Target, a carrier domain-containing protein: MNELTITEVEEKIVQLVMNKLSLNEQPSRDDSLKALGLNSVQIVSFVISLEDTFHIAFEDEELHPDQFRTLERLFTLVKNKLTKTL

Starting design, a 64-residue minibinder: SIPYADLSPDEKETIKIRIMRPGIREIRRAFGVSEEMQQIILEIMSAILDTIAAILDRLGGKNQ

Co-folded model of the target and the binder:
Amino acid sequence: MNELTITEVEEKIVQLVMNKLSLNEQPSRDDSLKALGLNSVQIVSFVISLEDTFHIAFEDEELHPDQFRTLERLFTLVKNKLTKTL
Amino acid sequence: SIPYADLSPDEKETIKIRIMRPGIREIRRAFGVSEEMQQIILEIMSAILDTIAAILDRLGGKNQ
């Protein structure tokens, strides 16, 4: 069953980010998520949420903090993982 | 091997994340913790790792 388009993937990521950071408005693709409160604890919690939501498992090399700096980086990280896994 | 104190801030944060992630995954697997408990455990792990990092920085960094 084909479940997710690129737009649906991005929407799920935005929802997770907004929930984790308690945001009322979607940040822009280039806004610093670290400045919005994404610390090491929340990165780990967010990684787990992504793995559960998309049924993926990240490698250690994929978990550099730079990958979580912006929505654009997160979109790329998750889309690349979904492409490799599929 | 490279001493902890000589690592960049990003490398130090990466190590912290890479310890915390498998740790919490194992605890979730073994005990089935709630999301609230997961958050509390992660905060405790972070505080412990921050303390250890400070010790390692003093031992290796010569930041007198």

The site centres on a target helix that exposes the hydrophobic Val41, Val44 and Ile48, with Leu63 and Pro65 nearby. The target's acidic Glu51, Asp52 and Asp60 and basic Lys20 and Lys34 border this surface. The binder meets it mainly through its first helix, with support from the second.

Every structure and outcome described here is a computational prediction rather than a measurement. Each mutant is compared with its parent, the best design up to that point.

## Position 13

What happens with proline in place of the binder's Glu13?

Result: The mutant scores far below the parent. Glu13, in the first helix, forms a salt bridge with target Lys34, hydrogen-bonds to Ser40 and rests against Pro65. With proline, the binder cannot be placed reliably on the target. Proline lacks the backbone NH that a helix needs for hydrogen bonding, so it may distort the helix.

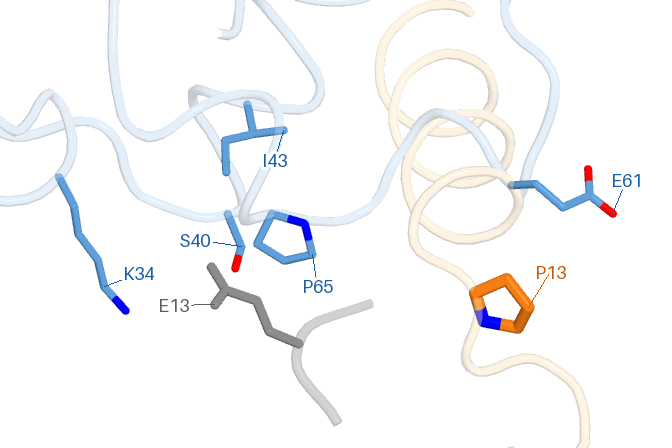
Proline (orange) in place of binder Glu13 (gray), overlaid on the parent's pose, with target Lys34, Ser40 and Pro65 in blue. Each close-up shows one of several predicted models, with close polar atoms joined by dashes; a bond that most other predictions lack is treated as absent in the text.

## Position 35

How does the binder fare with tyrosine in place of Glu35, in its second helix?

Result: It scores level with the parent, which is kept. A salt bridge to target Lys20 gives way to glancing contact with Lys20, Ser45 and Ser49. Elsewhere, binder Arg21 gains contact with target Val47, while binder Arg18 lets go of target Asp60. The Lys20 salt bridge seems dispensable.

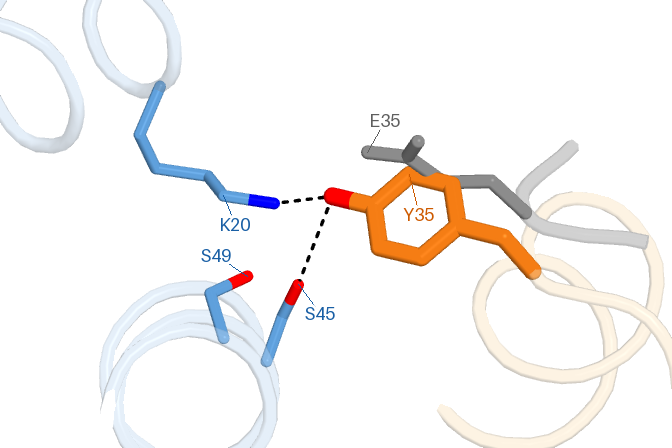
Tyrosine in place of binder Glu35, with target Lys20, Ser45 and Ser49.

## Positions 42 and 46

What about glutamine in place of Leu42 and tyrosine in place of Ser46, both in the binder's second helix?

Result: The modelled interaction gets weaker. Gln42 keeps leucine's contacts with target Val44 and Ser45 and hydrogen-bonds to the backbone of Val41, which Tyr46 covers more fully than serine does. The first helix gains contacts with target Val44 and Ile48, but its Glu13 loses target Lys34 and Pro65, and its Lys16 loses target Ser40. These losses may outweigh the gains, though neither mutation can be singled out.

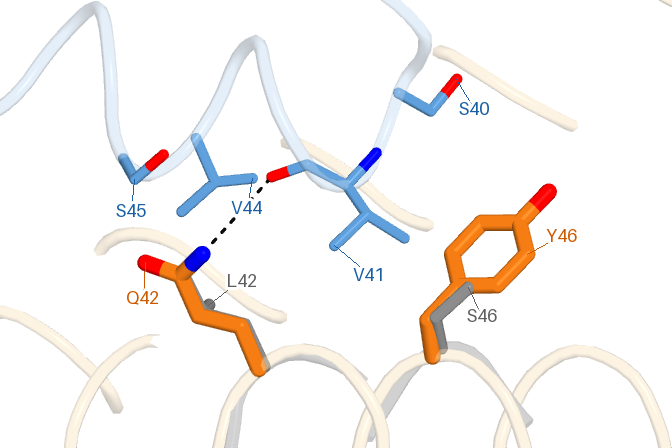
Glutamine and tyrosine in place of binder Leu42 and Ser46, with target Val41, Val44 and Ser45.

## Position 21

What does histidine in place of Arg21 do in the binder's first helix?

Result: This mutant scores above the parent and replaces it. Arginine forms salt bridges with target Glu51 and Asp60, hydrogen-bonds to the backbone of Phe58 and lies against Phe58 and Leu63. Histidine instead sits against target Val47 and Leu63 and hydrogen-bonds to Glu51, while binder Arg25 gains contact with target Ile48. A compact polar ring may suit this partly hydrophobic spot better than a long charged chain.

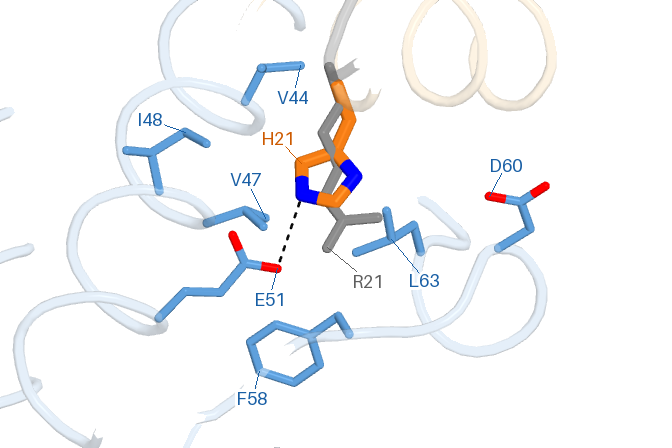
Histidine in place of binder Arg21, with target Val47, Glu51, Phe58, Asp60 and Leu63.

## Positions 10 and 22

What follows when the first helix has glutamate in place of Asp10 and arginine in place of Pro22?

Result: The modelled interaction gets stronger, and both mutations join His21 in the parent. Asp10 only grazes the target, whereas the longer Glu10 contacts and hydrogen-bonds to target His64, despite nearing the like-charged Asp66. Pro22 has no stable partner, but Arg22 forms a salt bridge with target Asp60. Binder His21 also settles against target Glu51. Removing proline may steady the helix, although the credit belongs to the pair.

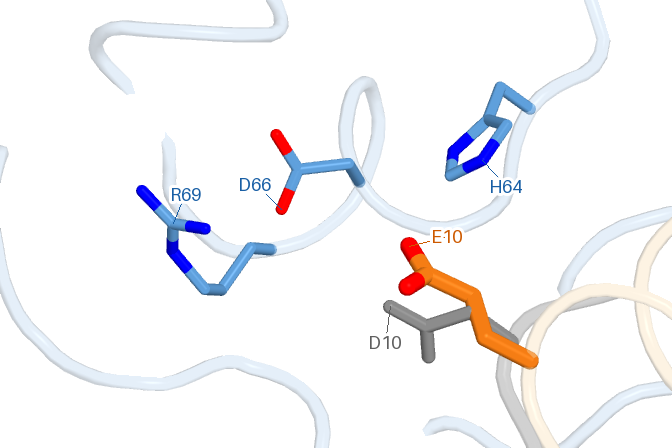
Glutamate in place of binder Asp10, with target His64, Asp66 and Arg69.

## Position 42

How does alanine in place of the binder's Leu42 compare?

Result: It is inferior by the score. Leucine lies against target Val44 and Ser45, while alanine only brushes Val41. A new contact between binder Gln38 and target Ile48 apparently cannot make up for the lost packing.

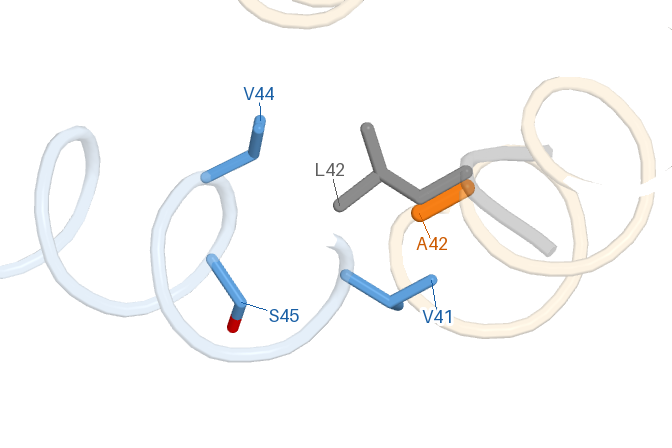
Alanine in place of binder Leu42, with target Val41, Val44 and Ser45.

## Positions 16 and 42

What if the binder carries methionine in place of both Lys16 and Leu42?

Result: The mutant scores below the parent. Met16 loses lysine's contact with target Ser40, while Met42 keeps target Val44 and Ser45 and adds Val41. The cost could come from losing Ser40 or from a more flexible side chain at 42; this mutant cannot separate them.

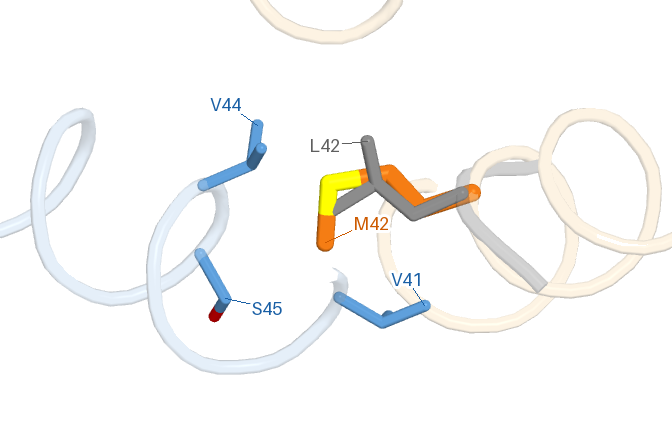
Methionine in place of binder Leu42, with target Val41, Val44 and Ser45.

## Position 42

What is the effect of tryptophan in place of the binder's Leu42?

Result: The modelled interaction gets much weaker. Tryptophan retains target Val44 and Ser45 and also reaches Ile48, so the contacts do not explain the drop. Its rigid rings may be too bulky here. Taken with alanine, this suggests a space suited to a medium-sized side chain.

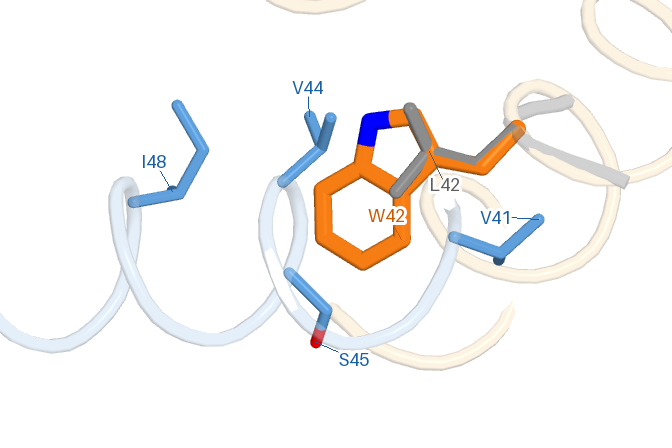
Tryptophan in place of binder Leu42, with target Val44, Ser45 and Ile48.

## Position 13

Where does methionine in place of Glu13 leave the binder?

Result: The score is about the same, and the parent stays. Methionine touches target Ser40 and Pro65 but gives up the Lys34 salt bridge and the Ser40 hydrogen bond. Binder Lys16 now hydrogen-bonds to that serine, which may compensate.

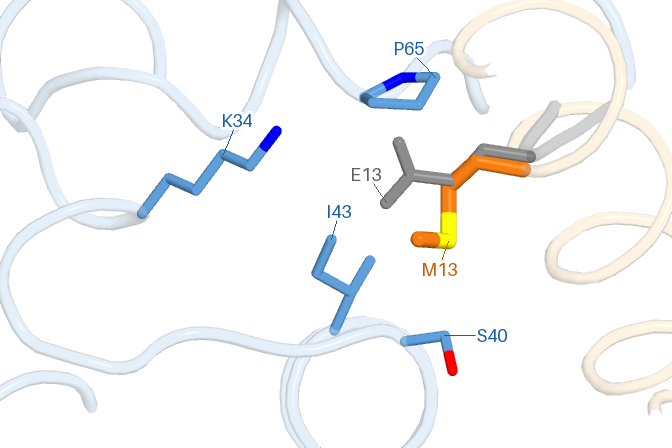
Methionine in place of binder Glu13, with target Lys34, Ser40 and Pro65.

## Position 24

What comes of leucine in place of Ile24, in the binder's first helix?

Result: The modelled interaction is essentially unchanged, so isoleucine remains. Both isomers rest on target Ile48 and seem to cover it equally well. Nearby, binder Met20 trades its contact with target Val41 for one with Ser40.

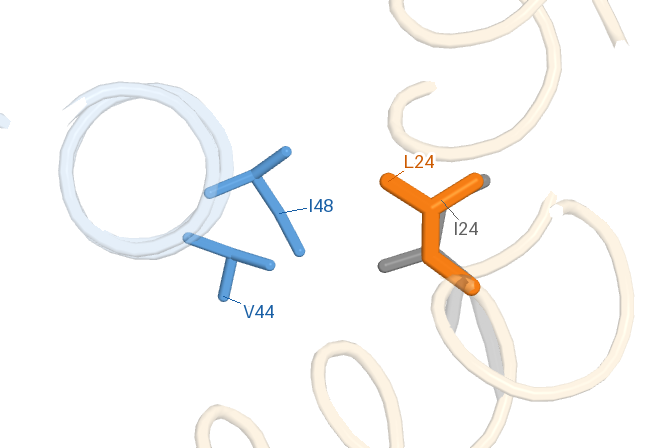
Leucine in place of binder Ile24, with target Val44 and Ile48.

## Positions 13 and 17

How does the binder respond to histidine in place of Glu13 and tyrosine in place of Ile17?

Result: It is far inferior by the score. His13 loses glutamate's polar contacts and just skims target Pro65. Tyr17 keeps target Ser40, Ile43 and Pro65 but exchanges Val44 for Leu63, and binder Glu43 gains contact with target Val41. Tyrosine may fit poorly in isoleucine's largely hydrophobic niche, though histidine could share the blame.

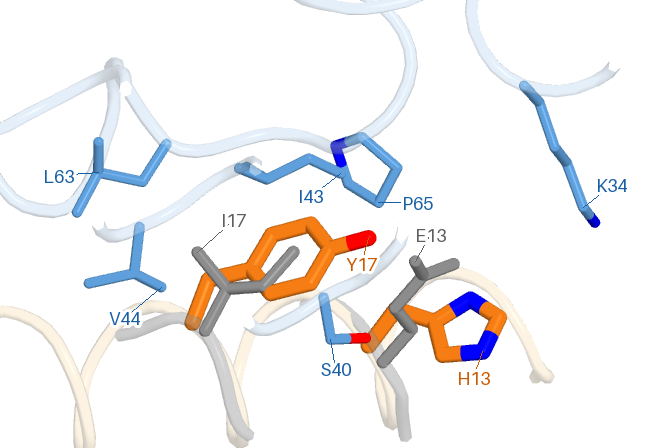
Histidine and tyrosine in place of binder Glu13 and Ile17, with target Lys34, Ser40, Ile43, Val44, Leu63 and Pro65.

## Position 28

What happens with tyrosine in place of Arg28, further along the binder's first helix?

Result: The mutant scores below the parent. Arginine lies across target Ile48 and forms a salt bridge with Asp52, whereas tyrosine finds no lasting contact. A long chain with a positive tip appears well matched to a hydrophobic residue beside an acid.

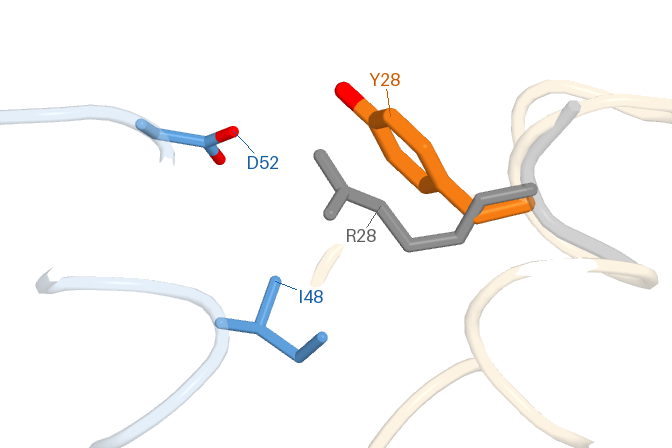
Tyrosine in place of binder Arg28, with target Ile48 and Asp52.

## Position 13

What about leucine in place of the binder's Glu13?

Result: Mutant and parent score alike, and glutamate is kept. Of glutamate's target partners, leucine retains only Pro65, and binder Lys16 again hydrogen-bonds to target Ser40. Since leucine and methionine are both tolerated, proline's large penalty probably reflects its backbone rather than the missing salt bridge.

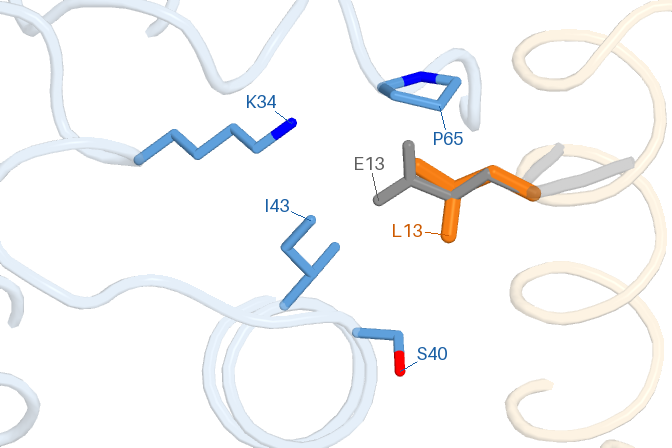
Leucine in place of binder Glu13, with target Lys34, Ser40 and Pro65.

## Positions 21 and 22

What if the binder returns to arginine in place of His21 and proline in place of Arg22?

Result: The modelled interaction gets far weaker. Arg21 forms a salt bridge with target Glu51 and touches Leu63, but lacks histidine's packing against Val47 and Glu51. Pro22 forfeits the salt bridge to target Asp60. Binder Glu10 is still present, so it evidently cannot sustain the parent's score without this pair.

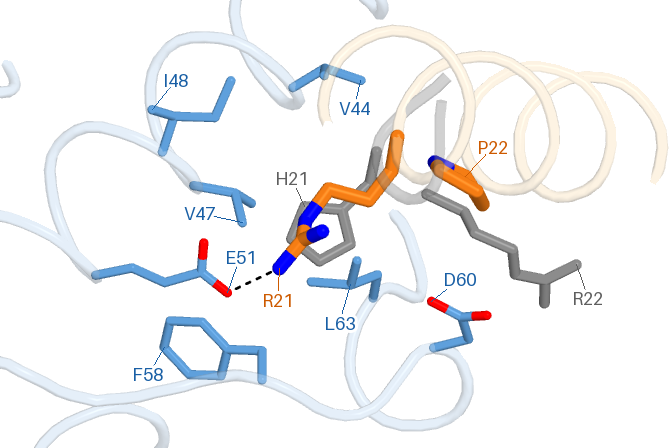
Arginine and proline in place of binder His21 and Arg22, with target Val47, Glu51, Asp60 and Leu63.

## Position 17

How does serine in place of the binder's Ile17 fare?

Result: It scores far below the parent. Isoleucine nestles among target Ser40, Ile43, Val44 and Pro65, while the small, polar serine hardly reaches Val44. Binder Glu13 also loses its hydrogen bond to target Ser40. This single mutation points to Ile17 as a hydrophobic anchor.

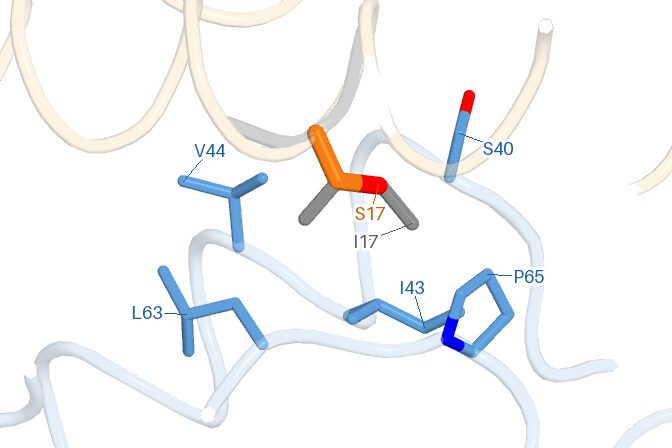
Serine in place of binder Ile17, with target Ser40, Ile43, Val44 and Pro65.

## Positions 18 and 20

What do alanine in place of Arg18 and isoleucine in place of Met20 do in the binder's first helix?

Result: The mutant is inferior by the score. Ala18 still touches target Asp60 but loses the hydrogen bond to its backbone. Ile20 keeps target Val44 but not Val41, and binder His21 no longer packs against target Glu51. Either mutation could be responsible, since both shorten a side chain's reach.

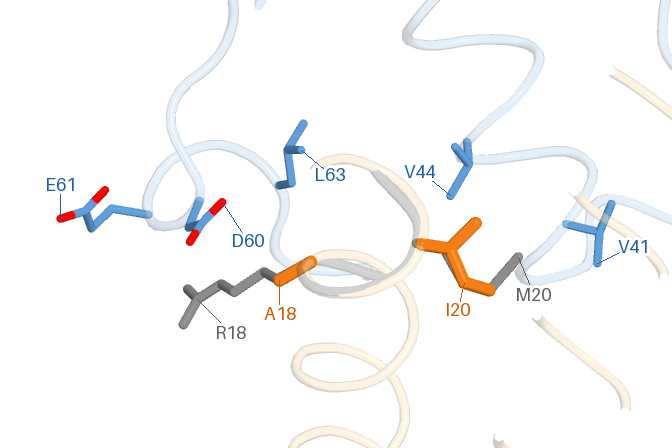
Alanine and isoleucine in place of binder Arg18 and Met20, with target Val41, Val44 and Asp60.

## Position 18

What is the outcome with tyrosine in place of the binder's Arg18?

Result: The modelled interaction gets weaker. Both residues lie against target Asp60, and tyrosine hydrogen-bonds to it where arginine bonds to its backbone. Such similar contacts explain little, but losing a positive charge beside an acidic patch is a plausible cost.

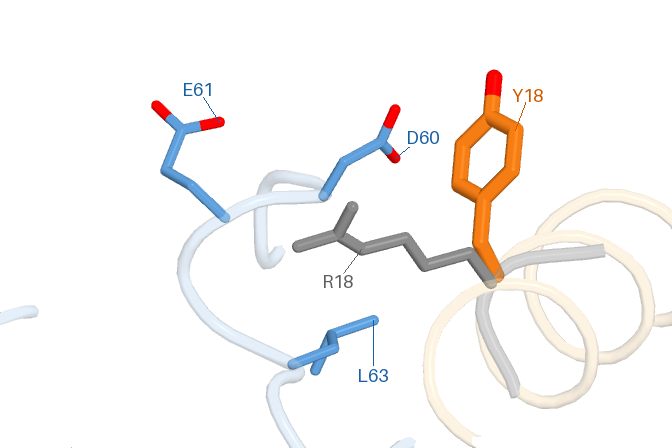
Tyrosine in place of binder Arg18, with target Asp60, Glu61 and Leu63.

## Positions 20 and 28

How does the binder do with phenylalanine in place of Met20 and aspartate in place of Arg28?

Result: By the score, it is greatly inferior. Phe20 holds target Val44 but loses Val41, and Asp28 loses target Ile48 and Asp52. Binder Arg25 takes over the Asp52 salt bridge, and binder Leu42 picks up target Val41. Repulsion between the aspartates, an awkward aromatic ring, or both may be at work.

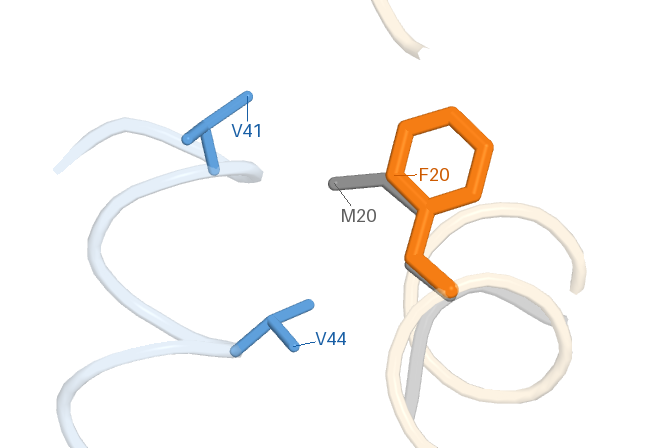
Phenylalanine in place of binder Met20, with target Val41 and Val44.

## Position 63

What does arginine in place of Asn63 do in the binder's tail?

Result: The score hardly moves, and the parent is retained. Neither side chain makes lasting contact with the target, which probably explains the indifference.

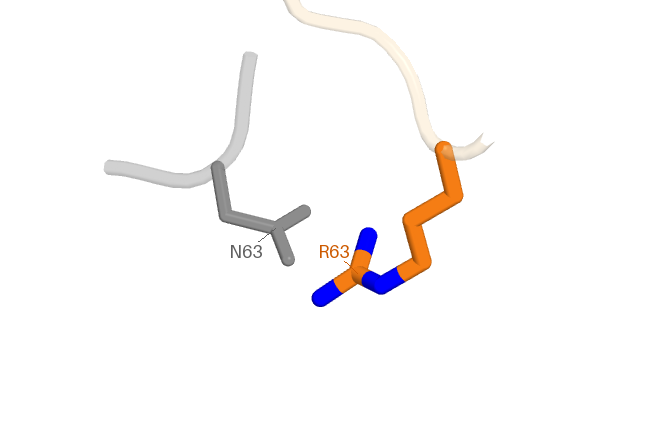
Arginine in place of binder Asn63, with the parent overlaid on the mutant's pose and no target residue near enough to draw.

## The best design

The best design has glutamate in place of Asp10, histidine in place of Arg21 and arginine in place of Pro22. It scores far above the starting design, and its interface is predicted with confidence.

Its sequence: SIPYADLSPEEKETIKIRIMHRGIREIRRAFGVSEEMQQIILEIMSAILDTIAAILDRLGGKNQ

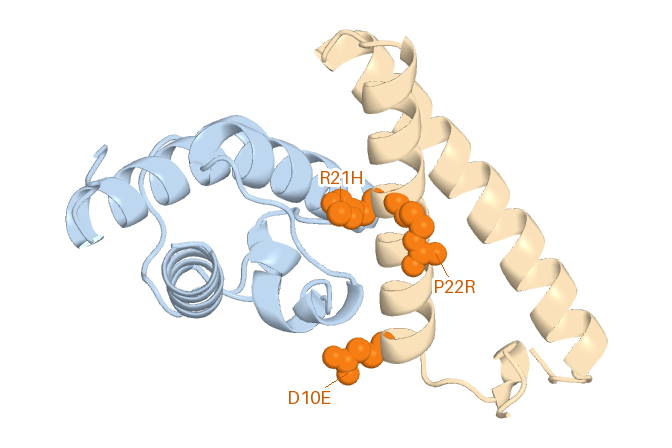
The whole complex, with the target pale blue, the binder pale orange and the binder's Glu10, His21 and Arg22 side chains as orange spheres.

## What this target wants

The predictions favor an unbroken first helix that lays well-fitted side chains on the target's hydrophobic surface. Binder Ile17 appears to anchor it among target Ile43, Val44 and Pro65, and histidine is preferred to arginine at binder position 21, beside target Val47, Glu51 and Leu63. In the second helix, the medium-sized Leu42 suits target Val44 and Ser45. Binder Met20 covers target Val41 and Val44, though it is never mutated alone.

Along the acidic border, the predictions favor arginine: binder Arg18 by target Asp60, and binder Arg28 across target Ile48 to Asp52. Binder Glu10 and Arg22, reaching target His64 and Asp60 respectively, are favored as a pair. There is some latitude at binder positions 13, 24, 35 and 63, and the salt bridges to the target's lysines each seem optional.

The changes to avoid in the binder, by these predictions, are proline at 13, a small polar residue at 17, a tiny or very bulky one at 42, and the loss of arginine at 18 or 28.